Reshaping a minibinder for a Rhodobacterales histidine kinase

The target is a histidine kinase from Rhodobacterales, possibly just one domain of it: MVDDIRRTEMKTYQARRSADRRARGLIPRTVWIRSEDEEAFRQAVARFADHARLLEAVTGGVHLPAIEITEIIRRHALPYDPEDFIFLSRVAEAIALHPLESTRIERRARAIIDRYALPATWEDLQ

The starting binder is a 94-residue minibinder with three helices: SEEARKRAIERLKERARSDYRAVERRIRREGREEGLSEEEVEARLESAKEAHEIEMARIDRGAAIDPDEDVDDGLGPSVKIMIAMAEEAAEESS

The site spans two main stretches of the target. One runs from P65 to R75, where the greasy I67 sits among the charged E68, E71 and R74, and it faces the binder's first two helices. The other runs from E83 to H98, mixing charges with the hydrophobic I86, F87, A94 and L97, and it meets the binder's second helix, a long loop and the third helix. All structures and binding outcomes here are computed predictions, and none has been measured in the lab.

What does A51D do to the starting design? A51, on the binder's second helix, nestles against target I67, T70 and E71. The change is predicted to destabilize the complex severely, leaving no dependable binding pose. Aspartate probably adds bulk where there is little room, along with a negative charge beside target E71.

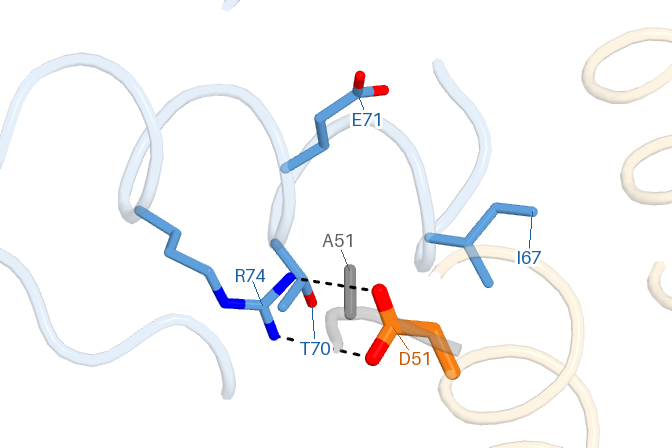
A51D beside target I67, T70, E71 and R74, with the old side chain in gray, the new one in orange and the target's residues in blue. Each close-up shows one of several predicted models, with close polar atoms joined by dashes; the text follows the consensus of the predictions, so the two can differ.

How do R58K, S78P and I81M fare together? R58, on the second helix, forms a salt bridge with target E83 and lies against I86. In the loop, S78 touches target F87, and on the third helix I81 touches target A94. The variant scores far below the start, and its placement is uncertain. Lysine's shorter reach, proline's rigidity or methionine's different shape could each be responsible.

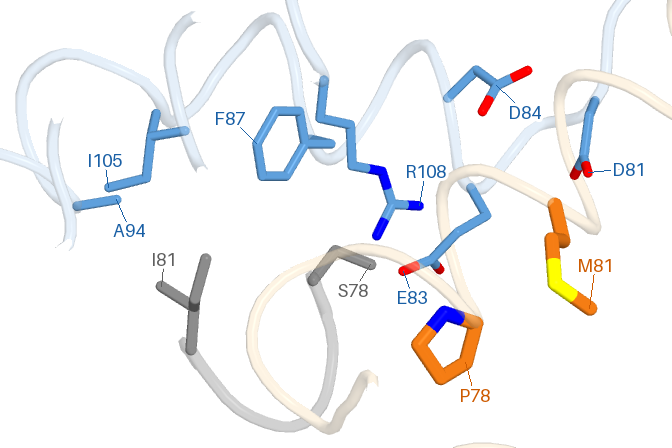
I81M and S78P, with the variant laid onto the earlier design's pose, near target residues including F87, A94 and R108.

What about E33R, R44V and E88I? On the first helix, E33 has no regular partner. R44, on the second, sits near the like-charged target R75, and E88, on the third, grazes target L97. The combination is predicted to destabilize the complex greatly, with no clear pose. The old contacts are too marginal to explain that.

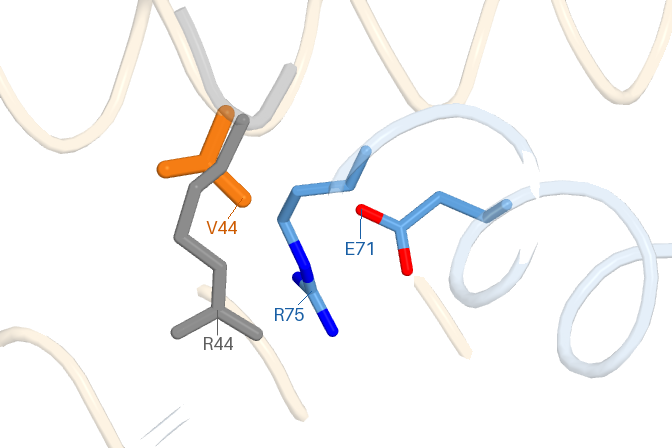
R44V near target E71 and R75.

Where do V23F, R61K and D70N lead? V23, on the first helix, only brushes target I67. R61, on the second, holds no lasting contact, while D70 in the loop forms a salt bridge with target R104. This variant scores far above the start and becomes the best design so far, so all three changes carry forward.

F23 now spreads across target I67, E68 and E71, while K61 and N70 have no regular partners. Elsewhere, binder E55 settles against target A66 and I67 and hydrogen-bonds to T70, and binder R44 is no longer close to target R75. An aromatic ring can cover both an isoleucine and the carbon stems of glutamates, making F23 a plausible source of the gain, though no variant tests it alone.

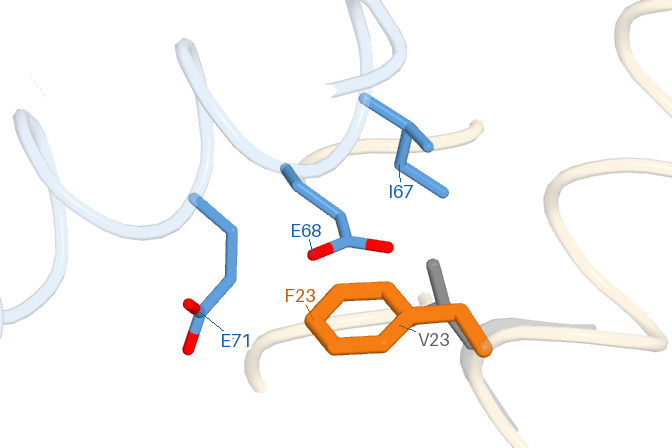
V23F with target I67, E68 and E71.

Does G76Q make a difference? G76 lies in the binder's loop, in faint contact with target R108. The variant scores level with the best design so far and is not kept. Q76 finds no partner, and binder R58 loses its packing against target E83. This loop position seems to contribute little.

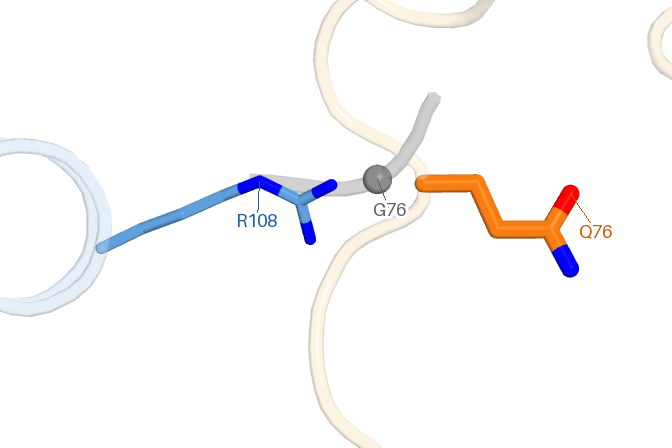
G76Q near target R108.

And S78Q, two residues along? S78 now rests against target I86 and F87. Predicted stability is about the same, so serine stays. Q78 keeps the F87 contact and gives up I86 while gaining a hydrogen bond to target R108, which may be an even trade.

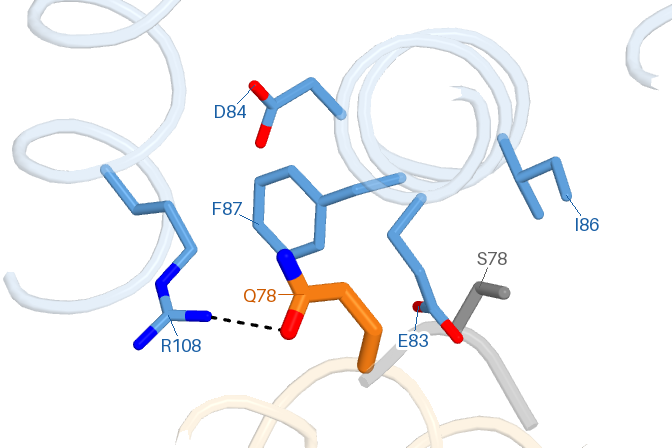
S78Q among target E83, D84, I86, F87 and R108.

What happens with E40S, A51L and D72E? On the second helix, E40 pairs with target R42 while lying near the like-charged E39, and A51 sits against target T70 and E71. D72, in the loop, bridges to target R104. The result falls far below the best design so far.

Both salt bridges disappear. L51 reaches target I67, E71 and R74, but binder Y20 loses target I67, binder S47 loses its hydrogen bond to target E71, and binder R44 is back near target R75. Leucine may wedge the helices apart, which would fit A51D in suggesting a tight space, although the other changes could share the blame.

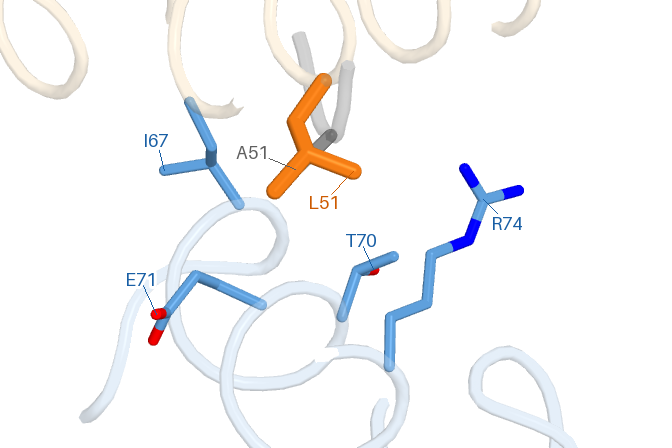
A51L with target I67, T70, E71 and R74.

How does the binder respond to R26A, S47Y and I81A? R26, on the first helix, bridges to target E68 despite the nearby target R53. S47, on the second, hydrogen-bonds to target E71, and I81 touches target F87 and A94. A large destabilization of the complex is predicted, and no pose is trustworthy. The changes remove a charge pair, replace a compact hydrogen-bonding group and shrink a hydrophobic contact, so the cause is unresolved.

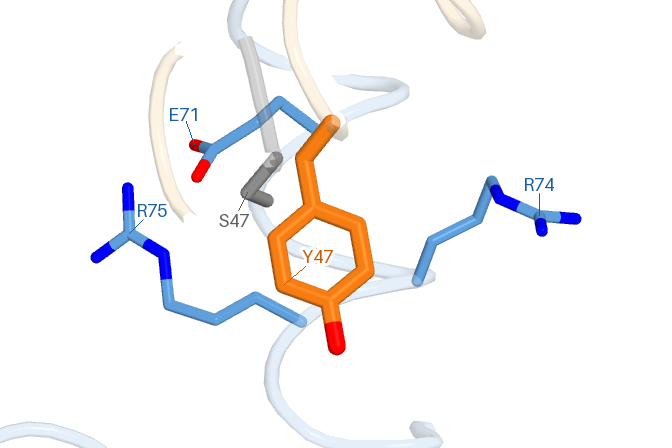
S47Y near target E71, R74 and R75.

What comes of D19M, E55L and D72Y? D19, on the first helix, lies against target P65. E55 touches target A66 and I67 and hydrogen-bonds to T70, and D72 pairs with target R104. The variant scores far below the best design so far and cannot be placed reliably. Leucine cannot make E55's hydrogen bond, nor tyrosine D72's salt bridge, and either loss might matter.

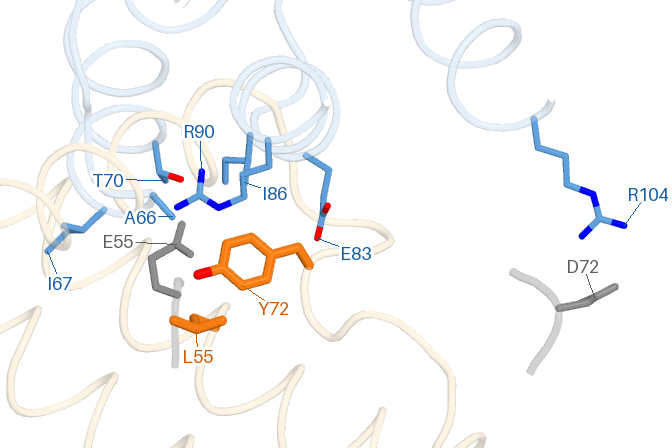
E55L and D72Y, with the variant laid onto the earlier design's pose, near target residues including A66, I67, T70 and R104.

What is the effect of L75W, V79D and I81V? L75, in the loop, touches target I105. On the third helix, V79 has no consistent contact and I81 meets target F87 and A94. Predicted stability hardly moves, and the changes are set aside. W75 lies against target R104 with a backbone hydrogen bond to R108, D79 stays unengaged, and V81 keeps only target A94. Gains and losses may cancel, or this region may simply be forgiving.

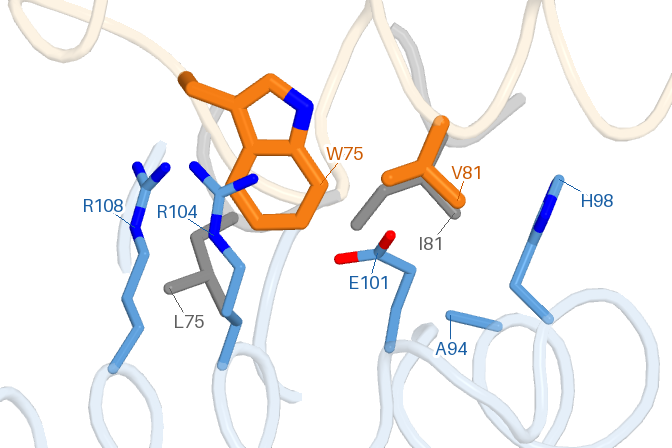
L75W and I81V, with the old binder laid onto the new pose, near target A94, H98, E101, R104 and R108.

How about D19N, A48P and G74A? D19 contacts target P65, A48 on the second helix skims target I67 and E71, and G74 in the loop has no regular partner. These changes are predicted to destabilize the complex heavily, with no credible pose. Proline is a natural suspect because it breaks a helix's backbone hydrogen bonding, but it is not tested alone.

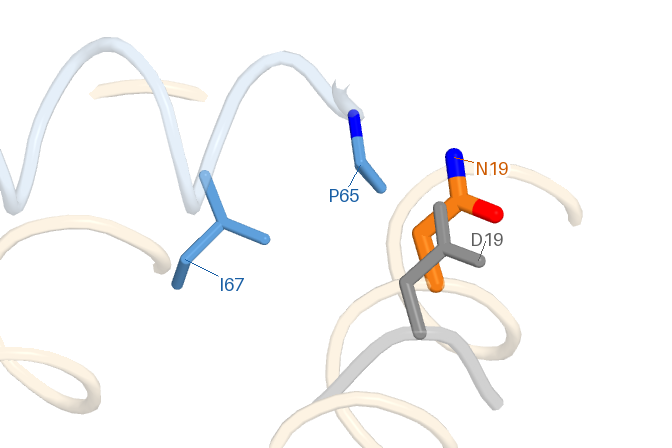
D19N beside target P65 and I67.

What follows from F23N, E50Q and A84F? F23 covers target I67, E68 and E71. E50, on the second helix, bridges to target R74, and A84, on the third, lightly touches target L97 and H98. The variant lands far below the best design so far, without a well-defined pose. That fits a useful role for the ring at 23, though neutralizing E50 or enlarging A84 could also contribute.

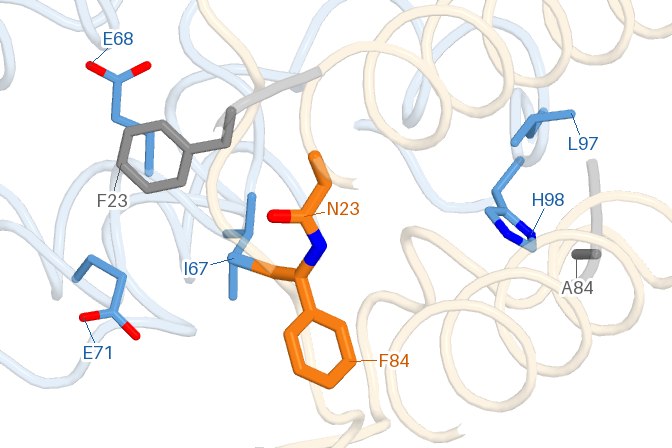
F23N and A84F with target I67, E68, E71, L97 and H98.

What does K80L do on its own? K80 sits early in the third helix and makes no lasting contact with the target. The change is predicted to stabilize the complex, and it carries forward in the new best design so far.

L80 lies against target I86 and R90. Around it, binder V79 picks up target F87 and R90, and binder M82 makes a backbone hydrogen bond to target H98. Contacts from binder S78, I81 and M85 to target I86, F87 and L97, respectively, drop away. The helix appears to reseat itself, probably because leucine suits an isoleucine and an arginine's carbon stem better than a positively charged lysine does.

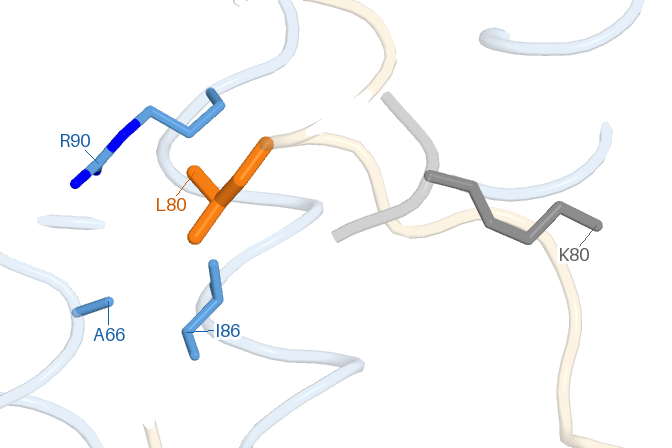
K80L, with the old binder laid onto the new pose, near target A66, I86 and R90.

Do E34I, E40P and V79I shift the balance? E34, on the first helix, grazes target R17, and E40 now only grazes target R42. V79 sits against target I86, F87 and R90. The variant scores about even with the best design so far and is not adopted.

I34 and P40 have no regular partners, while I79 keeps valine's contacts and adds target A94. Binder R44 gains a salt bridge to target E71 but also presses against the like-charged R75. Extra contacts evidently need not improve the prediction.

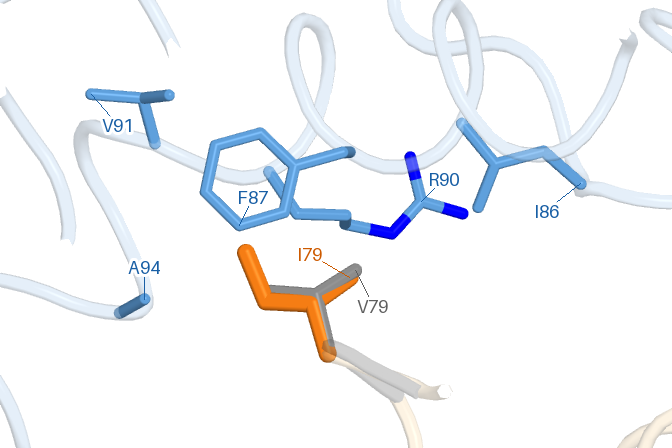
V79I with target I86, F87, R90, V91 and A94.

Where do E33V, S47Y and I83Y leave the design? E33 now hydrogen-bonds to target Y13, and S47 to target E71. I83, on the third helix, lies across target R90, E93 and L97. Together the changes are predicted to destabilize the complex.

V33 touches target Y13 and R17 without the hydrogen bond, Y47 trades target E71 for R74 and R75, and Y83 only skims target R90. Binder V79 loses target R90 and binder L80 loses target I86. Tyrosine at 83 may be too bulky for the helix to lie flush, though the lost hydrogen bonds could matter too.

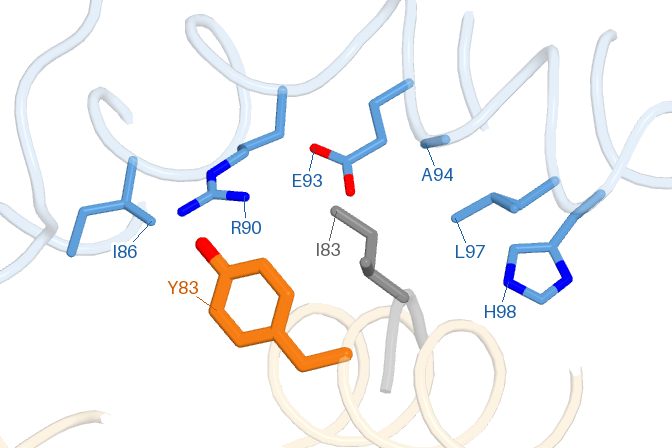
I83Y among target I86, R90, E93, A94, L97 and H98.

And what of S47A, E50K and V79L? S47 hydrogen-bonds to target E71, E50 bridges to target R74, and V79 touches target I86, F87 and R90. This variant scores below the best design so far. A47 only brushes target E71 and R74, K50 has no partner, and L79 exchanges target I86 for A94. Losing two polar links, and reversing a charge that faced an arginine, is a likely explanation, but the changes are not separated.

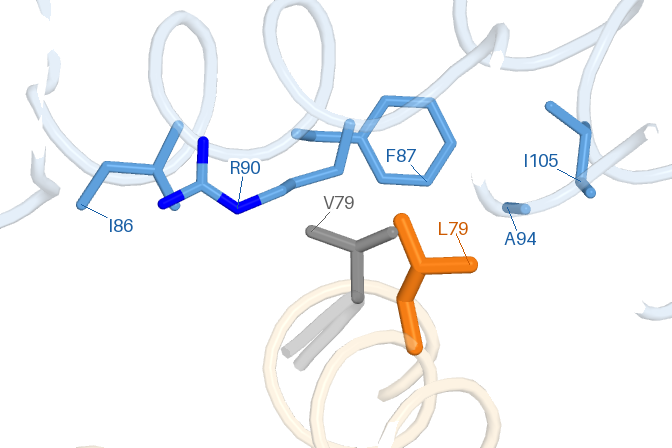
V79L with target I86, F87, R90, A94 and I105.

The best design overall carries V23F, R61K, D70N and K80L. It scores far above the start, with a confidently predicted interface: SEEARKRAIERLKERARSDYRAFERRIRREGREEGLSEEEVEARLESAKEAHEIEMARIDKGAAIDPDENVDDGLGPSVLIMIAMAEEAAEESS

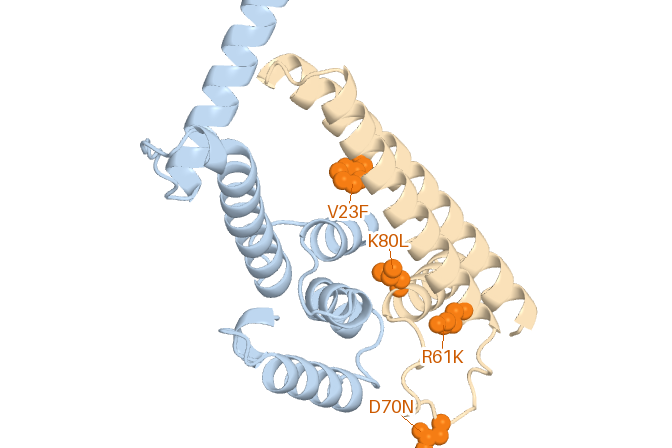
The final complex, with the target in pale blue, the binder in pale orange and the side chains that differ from the start as orange spheres.

For this target, the predictions favor hydrophobic cover on two patches, with matched polar groups around them. At the patch around target I67, they favor an aromatic residue at binder position 23, alongside Y20, and a small one at 51. Along target I86, F87, R90 and L97, they favor medium-sized aliphatic side chains: valine or isoleucine at 79, leucine at 80 and isoleucine at 83. Only the preferences for alanine over aspartate at 51 and leucine over lysine at 80 rest on single changes.

The favored polar pattern pairs binder R26 with target E68, binder E50 with target R74 and binder R58 with target E83, with hydrogen bonds from binder E33, S47 and E55 to target Y13, E71 and T70, respectively. Loop positions 76 and 78 accept glutamine with little predicted effect. The predictions argue against charge at 51 and lysine at 80 and, less directly, against bulk at 51 or 83, proline at 48 and stripping away those polar partners.